# An antibody Fv against a Listeria thioredoxin family protein

The antibody covers a patch of loops and helices on a thioredoxin family protein from Listeria, where arginines lie beside valines and an isoleucine. All structures and outcomes here are model predictions rather than experimental results.

Target: MREITNIQMKQILSDKKTGYVYVGRPSCPDCDPFQKKLRNALKETDRQGYYYNTDAARKADKNYTEIIKQMNVRVVPTLIYFTRGLETDRYKGDLDDTNQIKEWLQKQK

Starting design: VH: QVQLVQSGAEVKKPGASVKVSCKAFGYTFTDYDIHWVRQAPGQGLEWVGWINTDSDYTRYAQKFQGRVTMTRDTSISTAYMELSRLRSDDTAVYYCARNQDFLIYDPLAYWGQGTMVTVSS VL: DIQMTQSPSSVSASVGDRVTIACQASQSLYDYLNWYQQRPGKAPQLLIYKATELHSGVPSRFSGSGSGTDFTLTINSLQPEDFATYYCQQGLSLPFTFGGGTKLEIK

Predicted structure:
Amino acid sequence: MREITNIQMKQILSDKKTGYVYVGRPSCPDCDPFQKKLRNALKETDRQGYYYNTDAARKADKNYTEIIKQMNVRVVPTLIYFTRGLETDRYKGDLDDTNQIKEWLQKQK
Amino acid sequence: QVQLVQSGAEVKKPGASVKVSCKAFGYTFTDYDIHWVRQAPGQGLEWVGWINTDSDYTRYAQKFQGRVTMTRDTSISTAYMELSRLRSDDTAVYYCARNQDFLIYDPLAYWGQGTMVTVSS
Amino acid sequence: DIQMTQSPSSVSASVGDRVTIACQASQSLYDYLNWYQQRPGKAPQLLIYKATELHSGVPSRFSGSGSGTDFTLTINSLQPEDFATYYCQQGLSLPFTFGGGTKLEIK
Repeated sequence: MREITNIQMKQILSDKKTGYVYVGRPSCPDCDPFQKKLRNALKETDRQGYYYNTDAARKADKNYTEIIKQMNVRVVPTLIYFTRGLETDRYKGDLDDTNQIKEWLQKQK
Repeated sequence: QVQLVQSGAEVKKPGASVKVSCKAFGYTFTDYDIHWVRQAPGQGLEWVGWINTDSDYTRYAQKFQGRVTMTRDTSISTAYMELSRLRSDDTAVYYCARNQDFLIYDPLAYWGQGTMVTVSS
Repeated sequence: DIQMTQSPSSVSASVGDRVTIACQASQSLYDYLNWYQQRPGKAPQLLIYKATELHSGVPSRFSGSGSGTDFTLTINSLQPEDFATYYCQQGLSLPFTFGGGTKLEIK
């Protein structure tokens, strides 16, 4: 996964990009185990995604919450699929189940 | 401007249930979440749980799992907490609170006035 | 769950005094530490968030410091209206957990 900044996250939204976005932070106990499973699932399904690190985002600009609000992300970890700058699906499966993550990744076009 | 107004005091017998309401004013209800925190007489603050007011997803503290249900009615901007199988140590003031900003981890900046629930035989 | 230890449990002080209250977490919170004031018979009120940031309308005699596991609330020049109980709270993860409280009594 490629880690992205506040500016790059805004560009995904404004430039109407398509792809996976993982929203998380190293300080969240639930995020590290999920992130490891997600990296494995992306590799095994030959897919790539962006990592929006909210610890880094919060440190860089306190207005990062405007981006989080636009993405409707209230909790971490969160995994979203964007199609042309709009959310078309969000992972709602078991965070501990790599097979569910892989199946979800493979459903997105 | 932001205000949370809770339902009135309740007196219950052991084994009964109680449902406390929390009506929100001054903001878009589904843009922010609601937490519930209780305080037994003379004691500290204890987090009970949280509800995502948009999706109705919930998380509860482990000790309340299976006895608490949090719901909301978006048409009247109201959150509810129902606690079942009441016992005397559930006697407490129950507060609803809203996060300062969008994230559930943001500080609890807005509090209801509290609802006293007394459980006695 | 993250355990929060708050000390002292109570303190008695005079108007004009400087008071410090300590809060310790069982693991690093980074700066995800908040302070609340609760007057008798009232709901808690947010004082400080992000360890050091004063909430809107909070007098400048209140200050917060610390990061990681050790945090301090300081009240400079204690006023009669500061007679209350103070709680620290970790906002790093759910469940939220609170310190046991510090009751500040004015002589």

Binder residues are marked HC (heavy chain) or LC (light chain), and unmarked residues are the target's. Numbering is sequential along each chain. Each step modifies the incumbent, the best design so far, and is compared with it.

## Step 1

Does HC N52→E/HC Y57→Q/LC Y30→A/LC Y32→Q tighten or loosen the modelled complex?

It loosens it. In the incumbent, HC N52 hydrogen-bonds to R74, LC Y30 rests on S27, and LC Y32 lies against R25 and R58. Losing those rings may hurt, but the variant cannot be placed reliably.

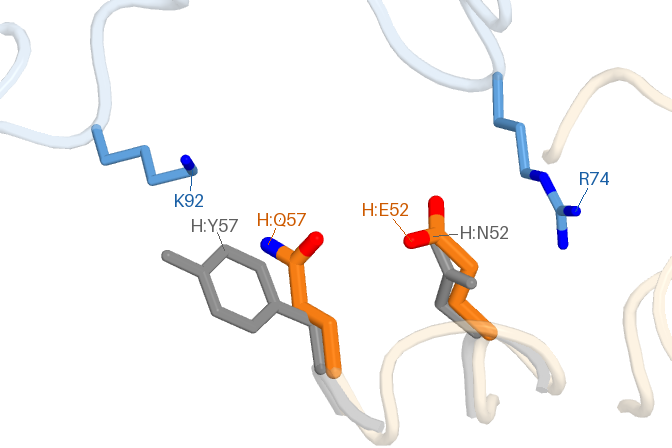
HC N52→E/HC Y57→Q is overlaid on the incumbent's pose near R74 and K92, with old side chains gray, new ones orange and target residues blue. The close-ups each come from a single predicted structure, whose polar contacts are dashed; a bond that most other predictions lack is treated as absent in the text.

## Step 2

How does predicted affinity change with HC D31→L/HC Y32→L/HC F102→N/LC Y32→F?

It falls, and the binding geometry becomes uncertain. Polar asparagine probably substitutes poorly for HC F102, which spans I68, K69, N72, V73 and R74. LC F32 also lacks tyrosine's hydroxyl for hydrogen bonding to D55.

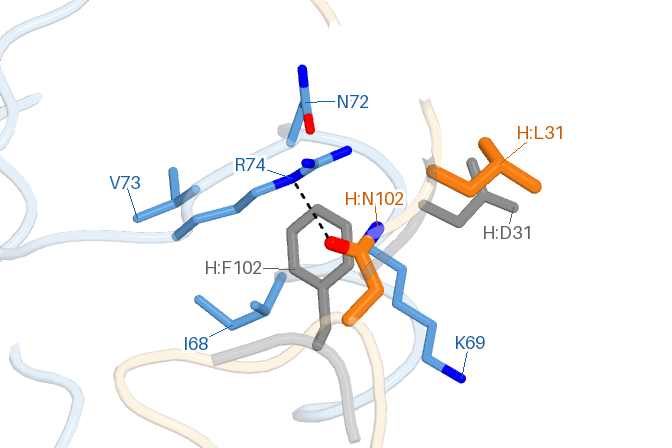
HC F102→N/HC D31→L is shown with I68, K69, N72, V73 and R74.

## Step 3

Is HC T30→D/HC Y57→I/HC D101→G/LC S93→P neutral for predicted binding?

No, it is strongly detrimental. The incumbent's HC T30 backbone bonds to R74, HC D101 bonds to T65, and LC S93 touches P29. Without a dependable new structure, the cause stays open.

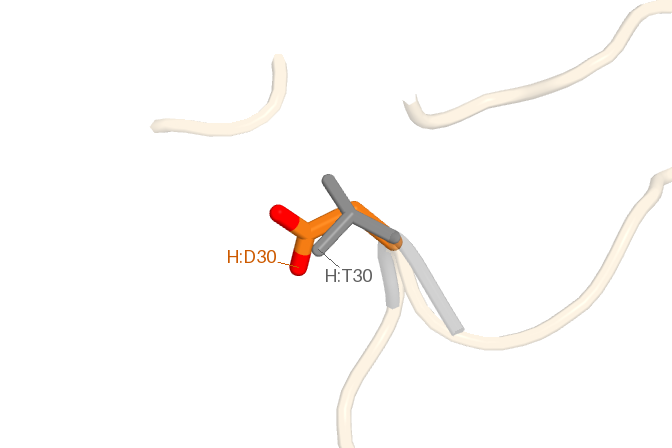
HC T30→D is overlaid on the incumbent's pose, with no target residue near enough to draw.

## Step 4

In the model, does LC Y32→R tighten or loosen the complex?

It loosens it greatly, leaving no trustworthy pose. The tyrosine packs against R25 and R58 and hydrogen-bonds to D55. Arginine probably forfeits that fit while bringing positive charge to two target arginines.

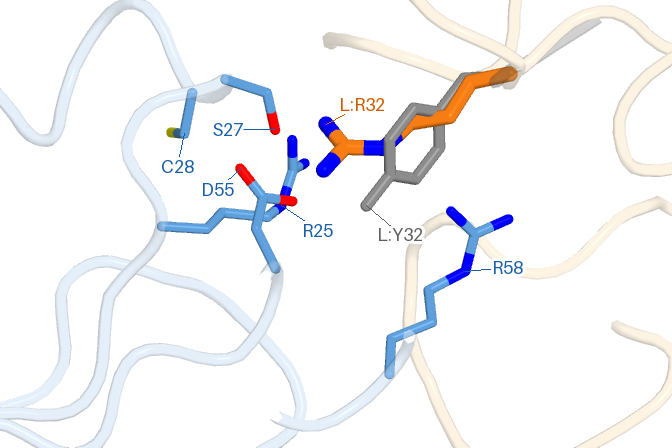
LC Y32→R is overlaid on the incumbent's pose near R25, D55 and R58.

## Step 5

What happens to predicted affinity with HC D33→Q?

It rises sharply, and this design becomes the incumbent. A salt bridge with R74 gives way to a hydrogen bond and packing. Elsewhere, HC D54 pairs with R74, HC D31 pairs with K69, and HC L103 reaches V73. A neutral residue here may let the neighbouring loops settle more favorably.

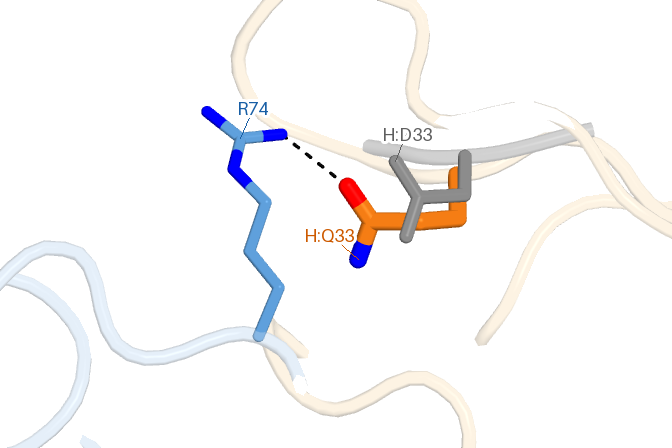
HC D33→Q is shown beside R74.

## Step 6

Is HC L103→H/LC Y30→R/LC D31→N/LC S93→L neutral for computed binding?

No, it is very damaging, and the new contacts are uncertain. Histidine plausibly disturbs the packing of HC L103 against I68, V73 and R74, while asparagine cannot keep the LC D31 salt bridge with R58.

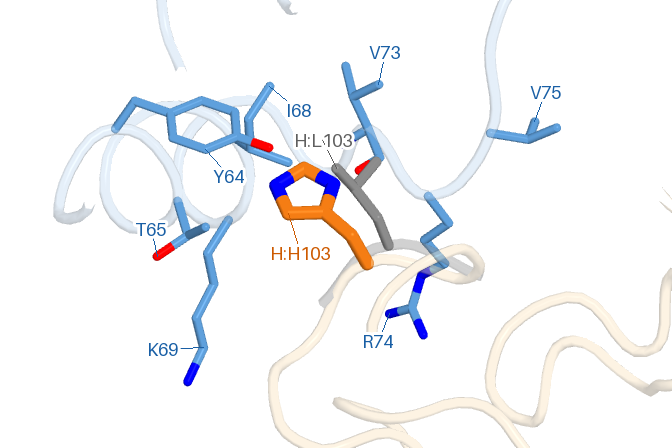
HC L103→H is overlaid on the incumbent's pose near I68, V73 and R74.

## Step 7

Does HC D101→Q/LC L92→Y tighten or loosen the predicted complex?

It loosens it severely. HC D101 contacts T65 in the incumbent, while LC L92 meets S27 and bonds to R25 through its backbone. Tyrosine may be too bulky there, though no reliable structure confirms this.

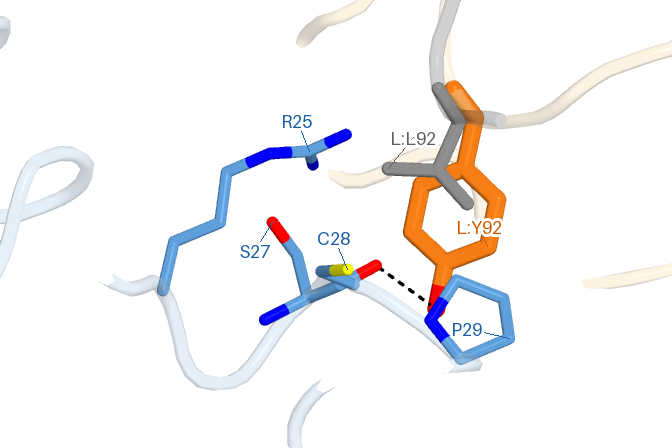
LC L92→Y is shown with R25, S27, C28 and P29.

## Step 8

How does predicted affinity respond to HC Q33→G/LC L92→V?

It rises, and both substitutions are kept. Glycine scarcely reaches R74, but HC W50 and HC N52 now pack against that arginine, perhaps using the freed space. The HC D54 salt bridge disappears, and LC V92 preserves leucine's contacts. Neither substitution can be credited alone.

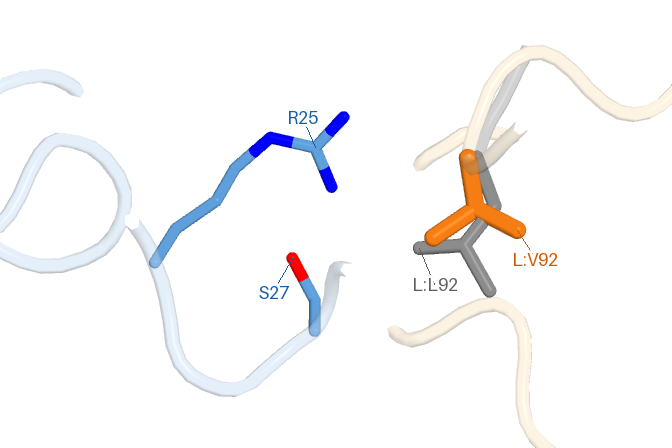
LC L92→V is shown with R25 and S27.

## Step 9

Is HC F102→I neutral for modelled binding?

No, it is detrimental. The smaller side chain keeps K69 and R74 but loses I68, N72 and V73, and the HC D31 salt bridge with K69 breaks. In this setting, isoleucine seems to cover too little surface.

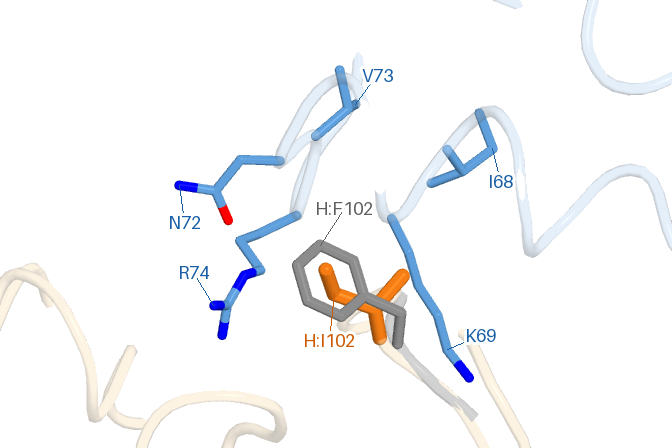
HC F102→I is shown with I68, K69, N72, V73 and R74.

## Step 10

Does LC G91→K tighten or loosen the computed complex?

It loosens it. Glycine has no steady contact, and lysine only grazes R25, a like charge. Meanwhile, K69 trades HC D31 for HC D101 as its salt-bridge partner. The added charge apparently brings no useful contact of its own.

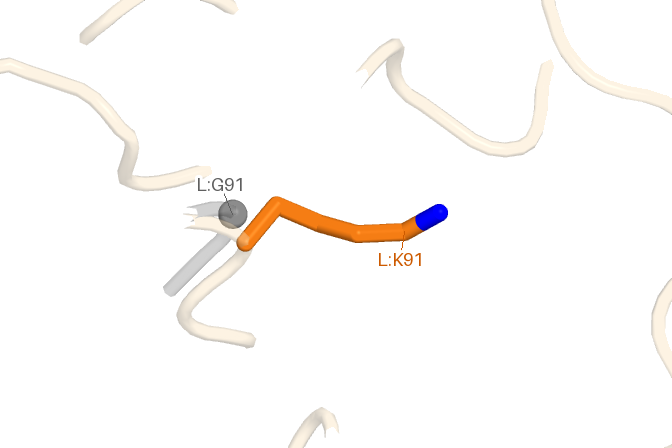
LC G91→K is shown, with no target residue near enough to draw.

## Step 11

What does HC D101→P/LC Y30→F do to predicted affinity?

It lowers it. Proline still touches T65 but loses the hydrogen bond, while LC F30 stays against S27. Indirect losses may also matter, as HC D31 releases K69 and LC Y32 stops packing against R25.

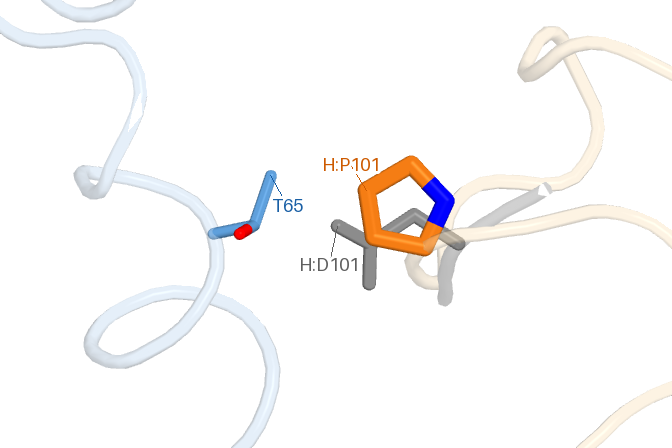
HC D101→P is shown beside T65.

## Step 12

Is HC N52→S/LC V92→L neutral for predicted binding?

No, it is harmful. HC S52 replaces packing against R74 with a backbone hydrogen bond, and LC L92 keeps valine's contacts. HC D54 regains its salt bridge with R74, so the contacts do not clearly explain the decline.

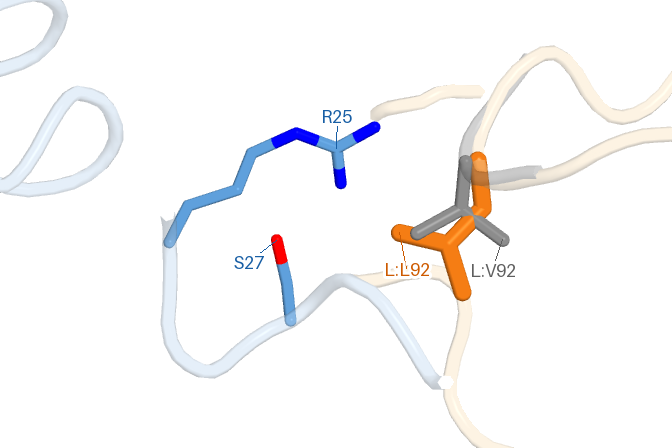
LC V92→L is shown with R25 and S27.

## Step 13

Does HC N52→D/HC D101→G/HC F102→I/LC G91→S tighten or loosen the modelled complex?

It tightens it, and all four substitutions are carried forward. HC D52 adds a salt bridge to its packing against R74, HC G101 gives up T65, and LC S91 brushes R25. HC I102 covers the whole patch that phenylalanine held, unlike in step 9, perhaps because the adjacent glycine lets the loop adjust.

Elsewhere, HC R59 pairs with D30, HC W50 reaches V75 and LC K50 bonds to the R58 backbone, while HC D31 loses K69. The gain belongs to the combination.

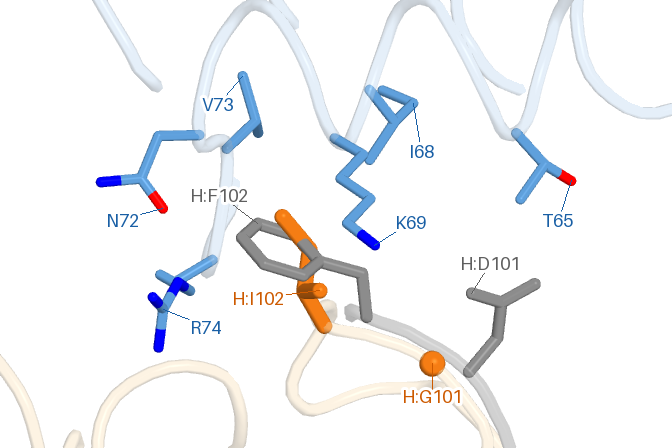
HC F102→I/HC D101→G is shown with T65, I68, K69, N72, V73 and R74.

## Step 14

How does predicted affinity change with HC I104→W/LC Y32→K?

It falls steeply, with no credible pose. Tryptophan may crowd the site where HC I104 touches V75 and bonds backbone to backbone with R74. Lysine, like arginine in step 4, puts positive charge where tyrosine meets R25 and R58.

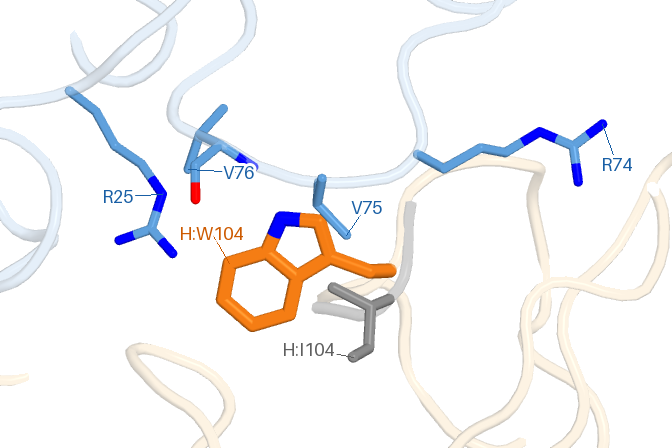
HC I104→W is overlaid on the incumbent's pose near R25, R74, V75 and V76.

## Step 15

Is HC D56→G/HC Y57→S/HC Q100→L/HC I102→P neutral for computed binding?

Yes, roughly, so the incumbent stays. The first three positions have little or no target contact. HC P102 keeps I68 and K69 but exchanges N72, V73 and R74 for T65. New bonds from HC D31 to K69 and HC D54 to N72 may offset this shift and a lost HC R59 salt bridge.

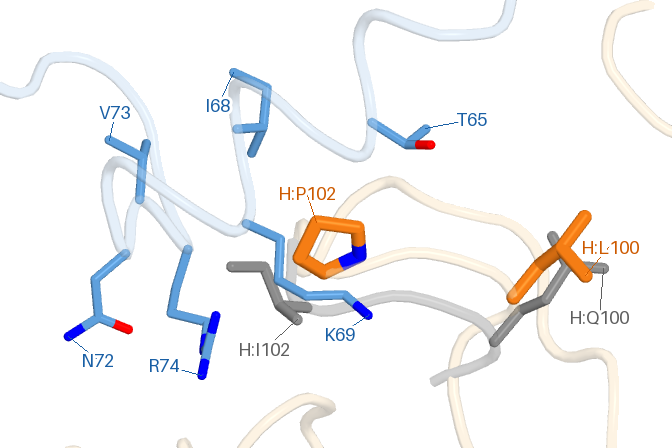
HC I102→P/HC Q100→L is shown with T65, I68, K69, N72, V73 and R74.

## Step 16

Does HC D31→L/HC D54→N/HC L103→N/LC Y32→T tighten or loosen the predicted complex?

It loosens it greatly, and the pose is unresolved. Both aspartates only skim the target, so the likelier causes are losing the hydrophobic packing of HC L103 and the contacts of LC Y32 with R25, D55 and R58.

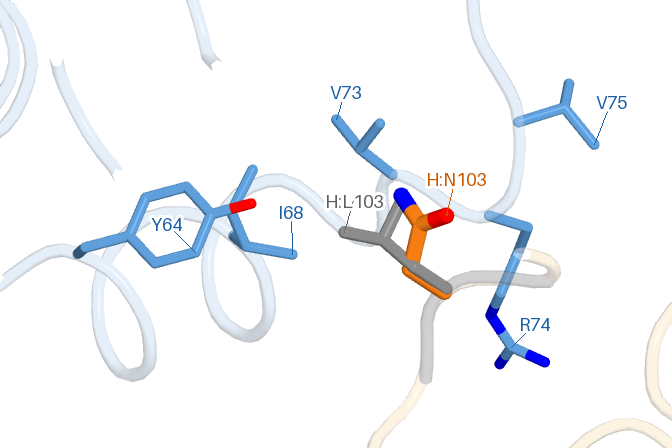
HC L103→N is overlaid on the incumbent's pose near Y64, I68, V73, R74 and V75.

## Step 17

What happens to predicted affinity with LC D31→E?

It drops sharply. Glutamate keeps the R58 salt bridge and adds packing. LC Y32 gains a hydrogen bond to R58, while LC K50 loses its bond to that residue's backbone. The longer side chain may strain this cluster, but the contacts do not explain so large a drop.

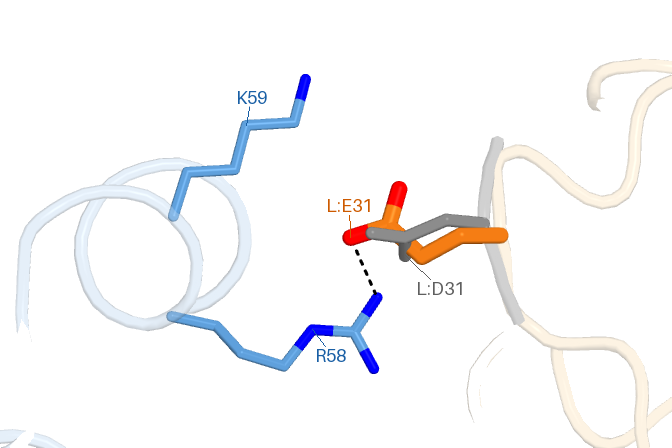
LC D31→E is shown with R58 and K59.

## The final design and what the target wants

The best design comes from step 13 and is predicted to bind far better than the start, with a confidently modelled interface. It carries HC D33→G/HC N52→D/HC D101→G/HC F102→I/LC G91→S/LC L92→V.

Final design: VH: QVQLVQSGAEVKKPGASVKVSCKAFGYTFTDYGIHWVRQAPGQGLEWVGWIDTDSDYTRYAQKFQGRVTMTRDTSISTAYMELSRLRSDDTAVYYCARNQGILIYDPLAYWGQGTMVTVSS VL: DIQMTQSPSSVSASVGDRVTIACQASQSLYDYLNWYQQRPGKAPQLLIYKATELHSGVPSRFSGSGSGTDFTLTINSLQPEDFATYYCQQSVSLPFTFGGGTKLEIK

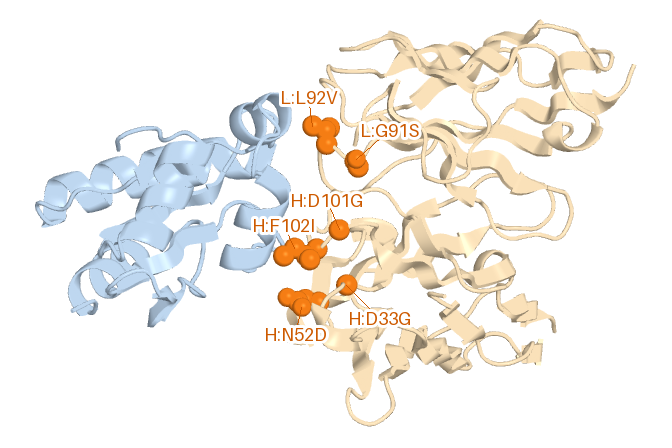
The final complex shows the target in pale blue, the binder in pale orange and side chains changed from the start as orange spheres.

The predictions favor surrounding R74 with an aromatic ring at HC W50, an acid at HC D52 and backbone hydrogen bonds from HC T30 and HC I104, with HC 33 uncharged. They favor hydrophobic or aromatic side chains at HC 102–105 over I68 and V73–V76, although isoleucine at HC 102 succeeds only alongside other substitutions.

On the light chain, they favor tyrosine at LC 32, aspartate at LC 31 facing R58, and modest side chains at LC 91 and LC 92. They disfavor new positive charge near R25 and R58, and a longer acid at LC 31. Polar residues at HC 103 and large rings at HC 104 or LC 92 also look worth avoiding, though that evidence comes only from combined substitutions.